Fitting an antibody Fv to a pacifastin domain

How does an antibody hold a surface made largely of small side chains, exposed backbone and aspartates? Small residues offer little to bury, and polar groups that give up water need new partners. That is the problem on this pacifastin domain-containing protein from Lobosporangium transversale. Every structure and outcome here is computed, with no lab measurement behind it.

Target: MKPCVVLCTMLVASLAAAYPDYSYKRCIKAYGTSSFACDDLCNTCACAPDGLVSTDQACPPYDFKKCKKVKGIGAWPCNAGNNMCRCAPRGVKILVL

Starting Fv: VH: EVQLVQSGAEVKKPGESLRISCKGSGYYFALAPISWVRQMPGKGLEWMGRILPYNSDTNYSPSFQGHVTLSADKSISTAYLQWSSLKASDTAIYYCARRIKVNKKLQESWGQGTLVTVSS VL: DIQMTQSPSSLSASVGDRVTITCRASQSVGNRFNWYQQKPGKAPKLLIYAATKLQSGVPSRFSGRLSGTDFTLTISSLQPEDFATYYCQQDYSDVDTFGQGTKVEIK

This is the structural model for those sequences.
Amino acid sequence: MKPCVVLCTMLVASLAAAYPDYSYKRCIKAYGTSSFACDDLCNTCACAPDGLVSTDQACPPYDFKKCKKVKGIGAWPCNAGNNMCRCAPRGVKILVL
Amino acid sequence: EVQLVQSGAEVKKPGESLRISCKGSGYYFALAPISWVRQMPGKGLEWMGRILPYNSDTNYSPSFQGHVTLSADKSISTAYLQWSSLKASDTAIYYCARRIKVNKKLQESWGQGTLVTVSS
Amino acid sequence: DIQMTQSPSSLSASVGDRVTITCRASQSVGNRFNWYQQKPGKAPKLLIYAATKLQSGVPSRFSGRLSGTDFTLTISSLQPEDFATYYCQQDYSDVDTFGQGTKVEIK
């Protein structure tokens, strides 16, 4: 019972801790102070002190060729600099260690 | 919250030129697309166009293409709506609006409106 | 252009009534669809975005629904401050379009 309670508590805390908050410093480290293509490949993003700012355009369905054209074929920072991502045939893949 | 402040009311004659302004504030004005909306007396809302101040990328409604010009000066956080030759049918209230997301939450602000009266 | 056909053009209602306004898009816009409220002499105010999402500060008596190209705005119990004109709008295409508006008047 105690190991289950600790595990459940750690799981809840782990879910909260694994849901990364916005960090301006981390965002700037990943992208710099200029605008960049958002993770959705069609909107424009920028790091701001109070959050990740973006345009709100409708995006077409995911297109693997467009993803590679916009982000390249290698790994690229995503989720405001909290993750690394790669274009894949069926969508953007998060590279988790 | 950031507000949009528009220039004051205008009274003009047909054939005259006019430029009205929409001044925003805030760190990220250049990334916030600015839309312009017309409302003729007693009528509904008409979307005129949108400009992204960062690169001056614009989209116009076909109804206004060629009749108006959208521009922006990001150094002073200001968007402009301009006519080279006004018509009496341009008599209306003109609104600017800004829509952005901050941390995936939508923020939208509207200017107070600018009344333009075009009469002989 | 995507045409937005809004109905009714006007309606009369009493405080406490349930009010439903409909809007039809001439082609699919997904959930790129908004509802606005406008009171006389004021700028429009965003009520609902992404077809169903309440904007911050909007009372929960407002709700949005979509089915295909048909969209509805519902006010579950009309309040005195809700007497206004309501507009639908699509923002799916590069050219936004508004519906013609629905004036909600006191009975």
């Amino acid at each position: 019972m105690k190991p289950c309670v600790v595990l459940c508590t750690m799981l809840v805390a782990s879910l909260a801790a694994a849901y990364p908050d916005y960090s301006y410093k981390r965002c700037i480290k990943a992208y710099g102070t200029s605008s960049f293509a958002c993770d959705d490949l069609c909107n424009t993003c920028a790091c701001a002190p109070d959050g990740l700012v973006s345009t709100d355009q409708a995006c077409p369905p995911y297109d693997f060729k467009k993803c590679k054209k916009v982000k390249g074929i290698g790994a690229w920072p995503c989720n405001a600099g909290n993750n690394m991502c790669r274009c894949a045939p069926r969508g953007v893949k998060i590279l988790v260690l | 919250e950031v507000q949009l402040v528009q220039s004051g009311a205008e009274v003009k004659k047909p054939g005259e030129s006019l430029r009205i302004s929409c001044k925003g504030s805030g760190y990220y004005f250049a990334l916030a697309p600015i839309s312009w909306v017309r409302q003729m007396p007693g009528k509904g809302l008409e979307w005129m166009g949108r400009i992204l101040p960062y690169n001056s990328d614009t989209n116009y409604s076909p109804s206004f293409q060629g009749h108006v010009t959208l521009s922006a000066d990001k150094s002073i956080s200001t968007a402009y709506l301009q006519w080279s030759s006004l018509k009496a049918s341009d008599t209306a209230i003109y609104y600017c609006a800004r829509r952005i997301k901050v941390n995936k939450k939508l923020q939208e602000s509207w200017g107070q409106g600018t009344l333009v009266t075009v009469s002989s | 252009d995507i045409q937005m056909t809004q109905s009714p053009s006007s309606l009369s209602a009493s405080v406490g009534d349930r009010v439903t306004i409909t809007c039809r898009a001439s082609q699919s816009v997904g959930n790129r669809f908004n509802w606005y409220q406008q009171k006389p002499g004021k700028a429009p105010k965003l009520l609902i975005y992404a077809a169903t999402k309440l904007q911050s500060g909007v009372p929960s008596r407002f709700s949005g629904r979509l089915s295909g190209t048909d969209f509805t705005l519902t006010i579950s119990s009309l309040q005195p401050e809700d007497f206004a004109t309501y507009y639908c709008q699509q923002d799916y295409s590069d050219v936004d379009t508004f519906g013609q508006g629905t004036k909600v008047e006191i009975k």

H: and L: mark the binder's heavy and light chains, and unprefixed residues are the target's. Numbering is sequential along each chain. Each round builds on the best design so far and is compared with it, and only improvements carry forward.

Initially, H:Y27 and H:Y28 lie around A48, heavy CDR3 pairs its backbone with L52 and S54, and H:K101 and L:R32 form salt bridges to D56.

Carrying Q to R at position H:107 and F to L at position L:33, the round 1 design is probably a stronger binder, and both are kept. The glutamine had no steady partner, whereas the longer, positive arginine reaches D50 for a salt bridge. Neither residue at L:33 makes steady contact. The bridge is a tempting explanation, but the pair is tested together.

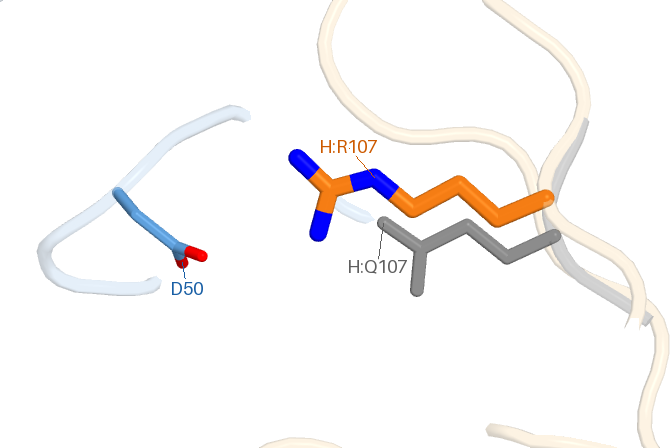
Q to R at H:107 near D50, with the old side chain gray, the new one orange and target residues blue. Each close-up shows one of several predicted models, with close polar atoms joined by dashes; only those that persist from model to model count as bonds in the text.

In round 2, V to P at position L:95 is predicted to tighten binding and carries forward. Neither residue holds the target, so contacts don't explain this. Proline restricts the backbone and might steady light CDR3.

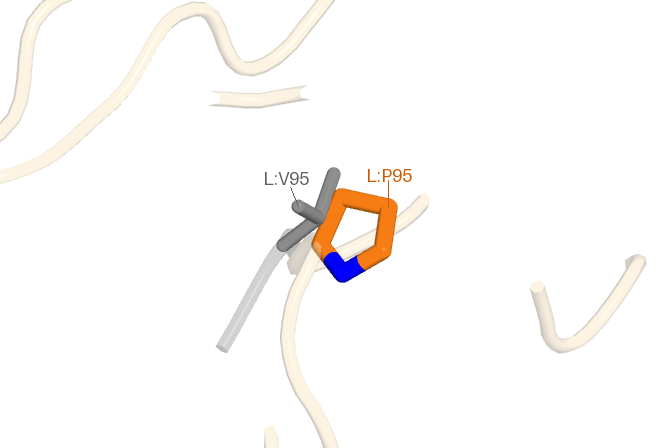
V to P at L:95, with no target residue close enough to draw.

So here's the deal with round 3, P to M at position H:33 plus G to R at position L:30: it is expected to bind better, and both stay. The flexible methionine retains proline's T55 contact and reaches Q57, while arginine adds a hydrogen bond to the C59 backbone. Nearby, H:L31 gains C45 and A46, and H:L52 meets T55. The broader footprint may be what helps.

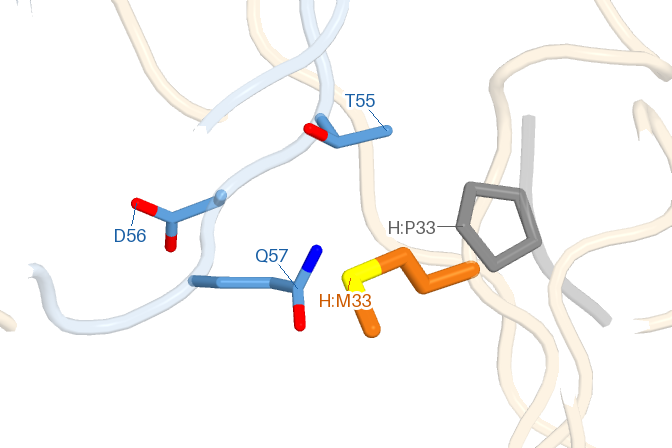
P to M at H:33 beside T55, D56 and Q57.

Round 4 combines Y to F at position H:27, L to T at H:31, K to N at H:101 and R to L at L:32, and the modelled complex appears far less stable. No reliable pose emerges, so I can't describe new contacts. The old residues covered A48 and P49, filled the patch around C45 and supplied two positive charges to D56. Losing those charges is a plausible cause, though nothing is isolated.

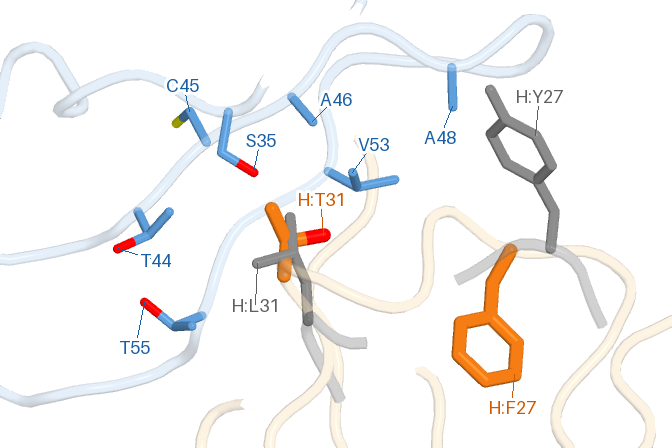
L to T at H:31 and Y to F at H:27, with T44, C45, A46, A48, V53 and T55.

With Y to H at position L:92 in round 5, the predicted grip is about the same, so tyrosine stays. Either ring only grazes A58, which suggests little depends on the choice.

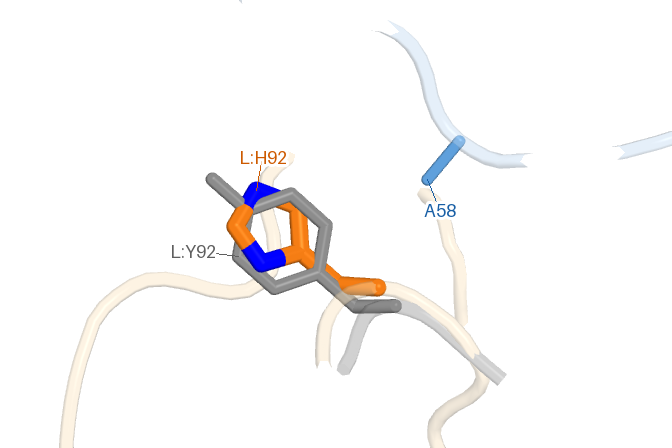
Y to H at L:92 next to A58.

Carrying Y to L at position H:54 and K to Y at H:104, the round 6 binder is probably no different and is set aside. Leucine lacks the hydroxyl group and loses the hydrogen bond to S35. The new tyrosine rests against Y19 and L52, where lysine had no steady partner. Gain and loss may cancel, or neither may matter much.

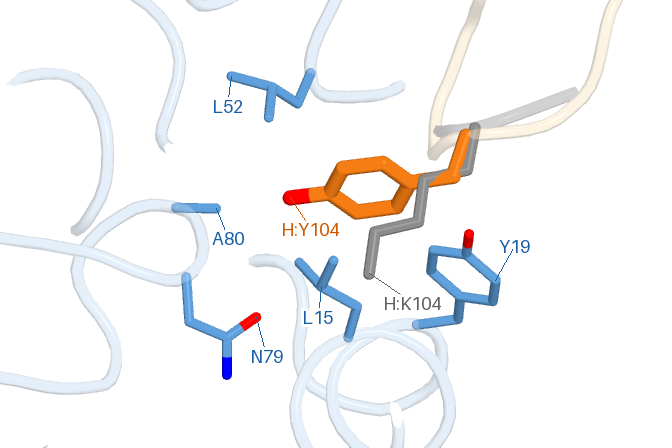
K to Y at H:104 near L15, Y19, L52, N79 and A80.

Round 7 brings Y to F at position H:27, M to T at H:33, K to R at H:105 and E to N at H:108, which together tighten predicted binding and are adopted. Oddly, none of the new residues makes steady contact. H:27 lets go of A48 and P49, H:33 leaves T55 and Q57, and H:Y28 shifts toward A46, losing its D50 hydrogen bond. Better loop seating or less negative charge could help, but the contacts don't settle it.

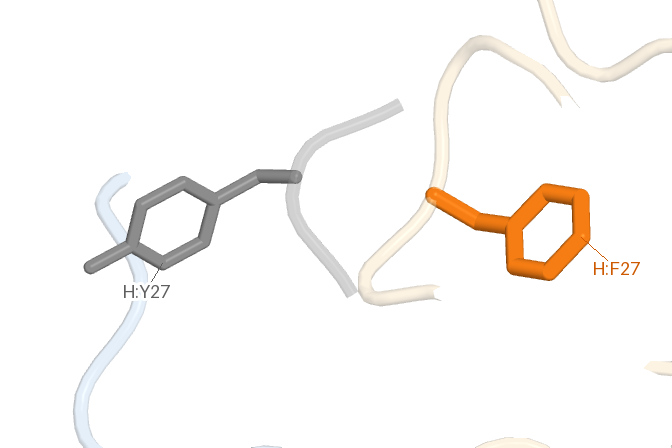
Y to F at H:27, with the old binder laid onto the new pose and no target residue close enough to draw.

Round 8 tries V to I at position H:102, and the variant is expected to bind about the same, so valine remains. Both just skim the stretch from D50 to V53, and the extra carbon apparently finds nothing to fill.

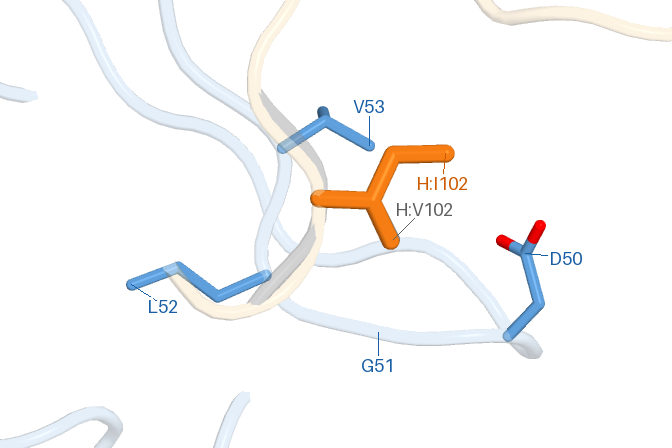
V to I at H:102 alongside D50, G51, L52 and V53.

With Y to F at position H:28, Y to Q at H:54, K to H at H:104 and R to N at L:32, the round 9 complex appears less stable in the model. Phenylalanine still covers A46 and V53, glutamine keeps the S35 hydrogen bond but loses T44, and histidine gives up a faint touch on N79. The short, neutral asparagine loses both the salt bridge and the backbone hydrogen bond to D56, making it my main suspect.

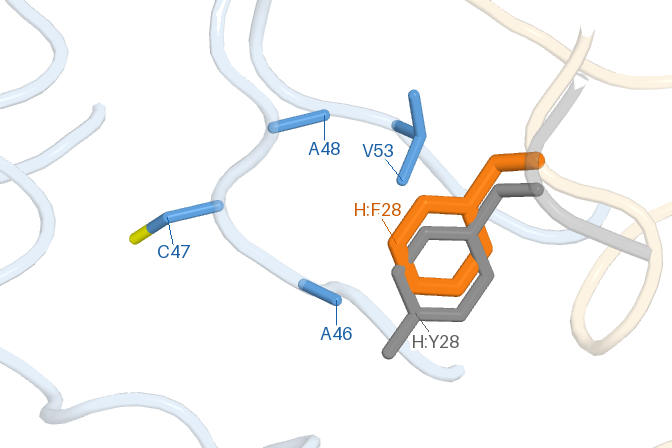
Y to F at H:28 with A46, C47, A48 and V53.

With L to W at position H:31 alone, round 10 is predicted to grip far worse. Leucine nestles against T44, C45 and T55, whereas tryptophan loses those and lies against A46 and V53. The broad, rigid ring probably doesn't fit leucine's spot, and new A48 contacts from H:F27 and H:Y28 don't compensate.

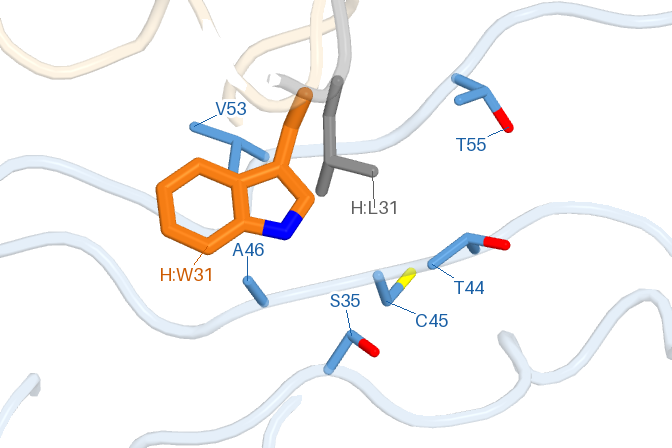
L to W at H:31 among S35, T44, C45, A46, V53 and T55.

Carrying L to P at position H:31 and Y to S at L:92, round 11 is probably a weaker binder. Proline touches V53 and gains a backbone hydrogen bond with T55, but abandons T44 and C45. Serine only brushes A58, which the tyrosine leans on in the best design so far. Either loss of nonpolar cover could be responsible.

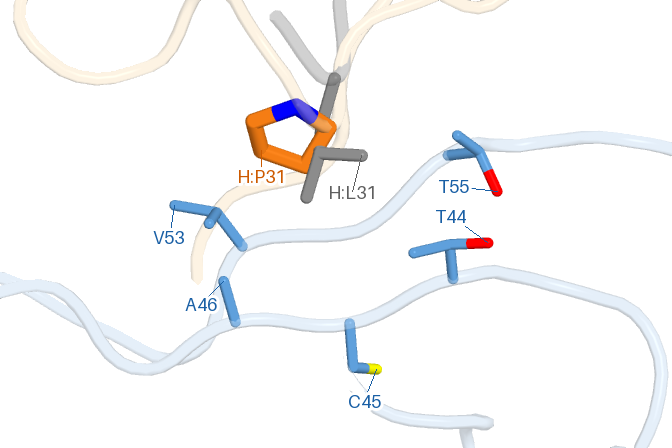
L to P at H:31 with T44, C45, A46, V53 and T55.

In round 12, L to F at position H:52 and R to K at L:32 loosen predicted binding by a wide margin. Phenylalanine meets Q57 instead of T55. Lysine keeps the D56 salt bridge but loses the backbone hydrogen bond and the close fit against D56 and A58. Arginine's flat guanidinium can serve several partners at once, so charge alone may be insufficient, though H:52 could also be to blame.

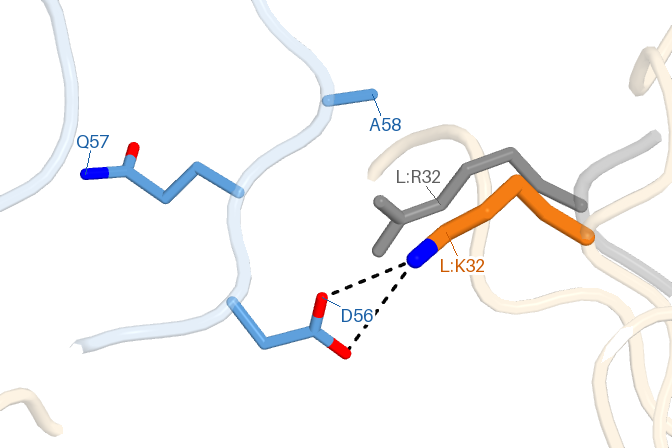
R to K at L:32 facing D56, Q57 and A58.

Round 13 takes L to M at position H:31, L to R at H:52, R to L at H:99 and K to L at H:101, and is expected to bind worse. Methionine keeps T44 and C45 but loses T55, and the new arginine also leaves T55, for Q57. The leucines erase the heavy chain's salt bridges to D56, although H:101 keeps its backbone bond to S54. I suspect the lost charge pairing, which a regained bridge from H:R107 to D50 doesn't offset.

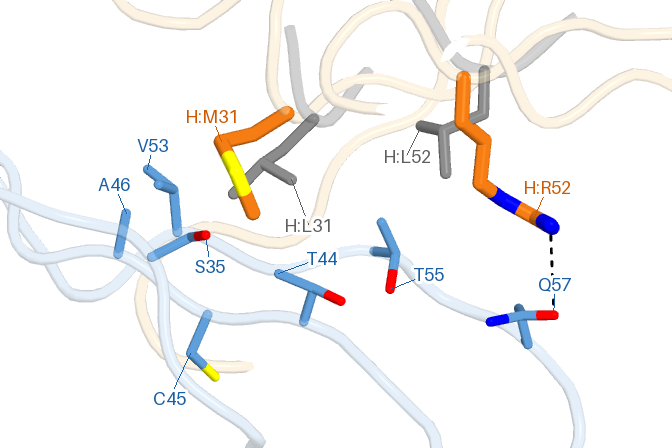
L to M at H:31 and L to R at H:52, with S35, T44, C45, A46, V53, T55 and Q57.

Round 14 restores starting residues through F to Y at position H:27, T to P at H:33, N to E at H:108 and L to F at L:33, and the modelled complex appears far less stable. Tyrosine gains a hydrogen bond to the C47 backbone and proline touches T55, while the other two remain out of contact. However, H:L31 loses C45 and H:L52 loses T55. The new contacts may come at the cost of how the neighbors sit.

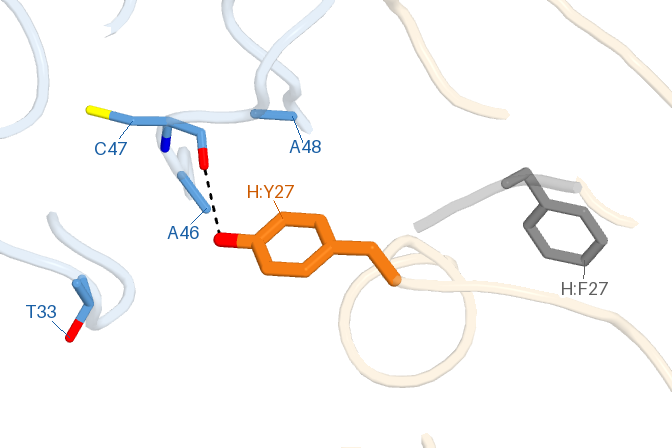
F to Y at H:27 near the target's T33, A46, C47 and A48, with the old binder laid onto the new pose.

With N to W at position H:103 and R to N at L:32, the predicted grip in round 15 is far worse. Tryptophan spreads over Y22, L52, N79 and A80 and keeps the backbone pairing with L52, but loses asparagine's G51 contact and side-chain hydrogen bond to the L52 backbone. L:32 again releases D56. Added surface seems a poor trade for these polar bonds.

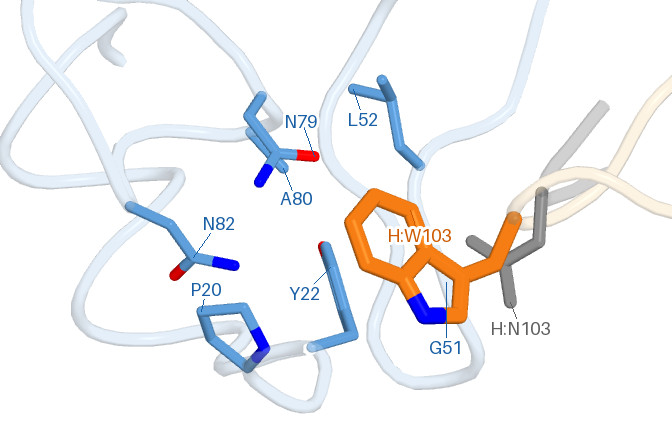
N to W at H:103 with P20, Y22, G51, L52, N79, A80 and N82.

Carrying Y to W at position H:28, R to H at H:99, K to I at H:101 and V to N at H:102, round 16 is probably a much weaker binder. Tryptophan retains A46 and V53, and asparagine settles against V53. Histidine and isoleucine still touch D56, but without salt bridges, and H:N103 loses its side-chain bond to L52. Crowding a carboxylate without balancing its charge is likely costly.

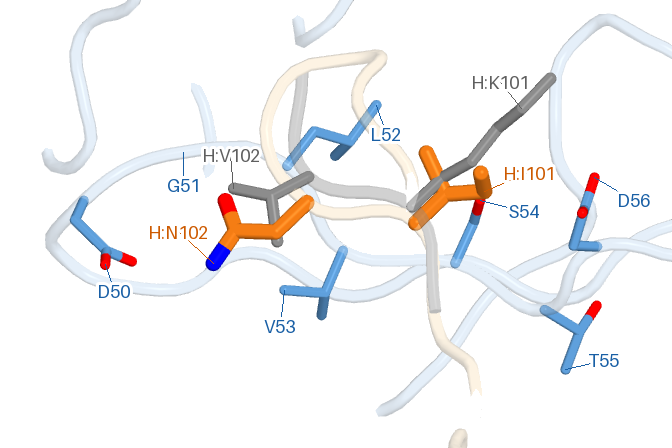
K to I at H:101 and V to N at H:102 along the target from D50 to D56.

In round 17, Y to E at position H:54 and R to M at L:30 are predicted to preserve binding, so neither is kept. Glutamate still hydrogen-bonds to S35 but leaves T44, and methionine drops arginine's bond to C59. Those lost contacts look dispensable.

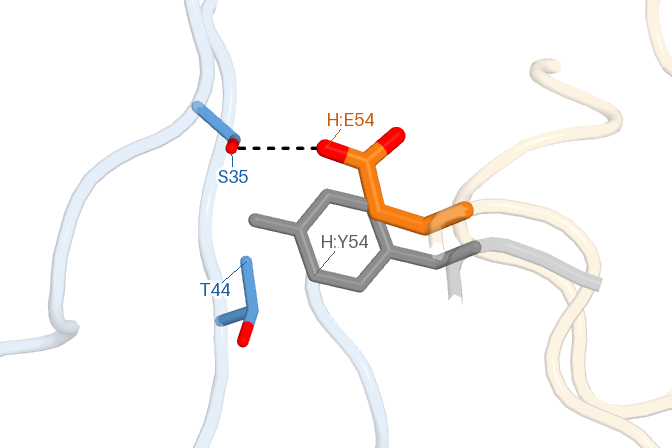
Y to E at H:54 beside S35 and T44.

The best design overall comes from round 7 and includes the gains of rounds 1 to 3. It is predicted to bind far better than the start, with a confidently modelled interface.

Final Fv: VH: EVQLVQSGAEVKKPGESLRISCKGSGFYFALATISWVRQMPGKGLEWMGRILPYNSDTNYSPSFQGHVTLSADKSISTAYLQWSSLKASDTAIYYCARRIKVNKRLRNSWGQGTLVTVSS VL: DIQMTQSPSSLSASVGDRVTITCRASQSVRNRLNWYQQKPGKAPKLLIYAATKLQSGVPSRFSGRLSGTDFTLTISSLQPEDFATYYCQQDYSDPDTFGQGTKVEIK

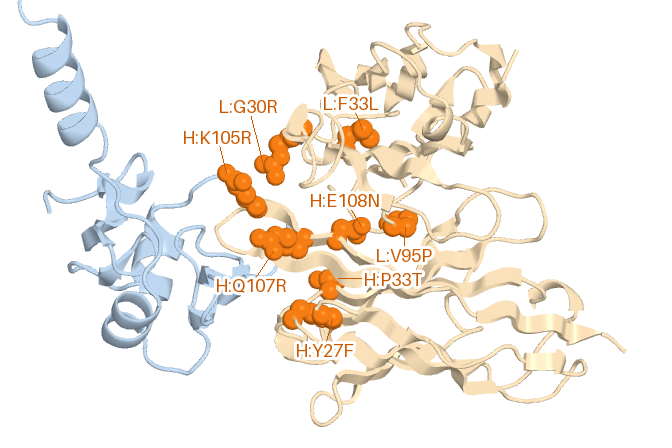
The final complex, with the target pale blue, the binder pale orange and side chains that differ from the start as orange spheres.

So what does this target want? The predictions favor positive side chains around D56, namely H:R99, H:K101 and L:R32. Every round that changes any of them fares worse, though always alongside other substitutions. They also favor heavy CDR3 backbone pairing with L52 and S54, with asparagine at H:103, medium-sized aliphatic residues at H:31 and H:52 against the T44, C45 and T55 patch, and an aromatic H:28 over A46 and V53.

Away from direct contact, proline at L:95 is favored on its own, while H:F27, H:T33, H:N108 and L:L33 are supported as a group. H:54, H:104 and L:30 look tolerant, as do conservative swaps at H:102 and L:92. The predictions argue against tryptophan at H:31, against stripping charge from around D56, and against assuming that an added contact means a better binder.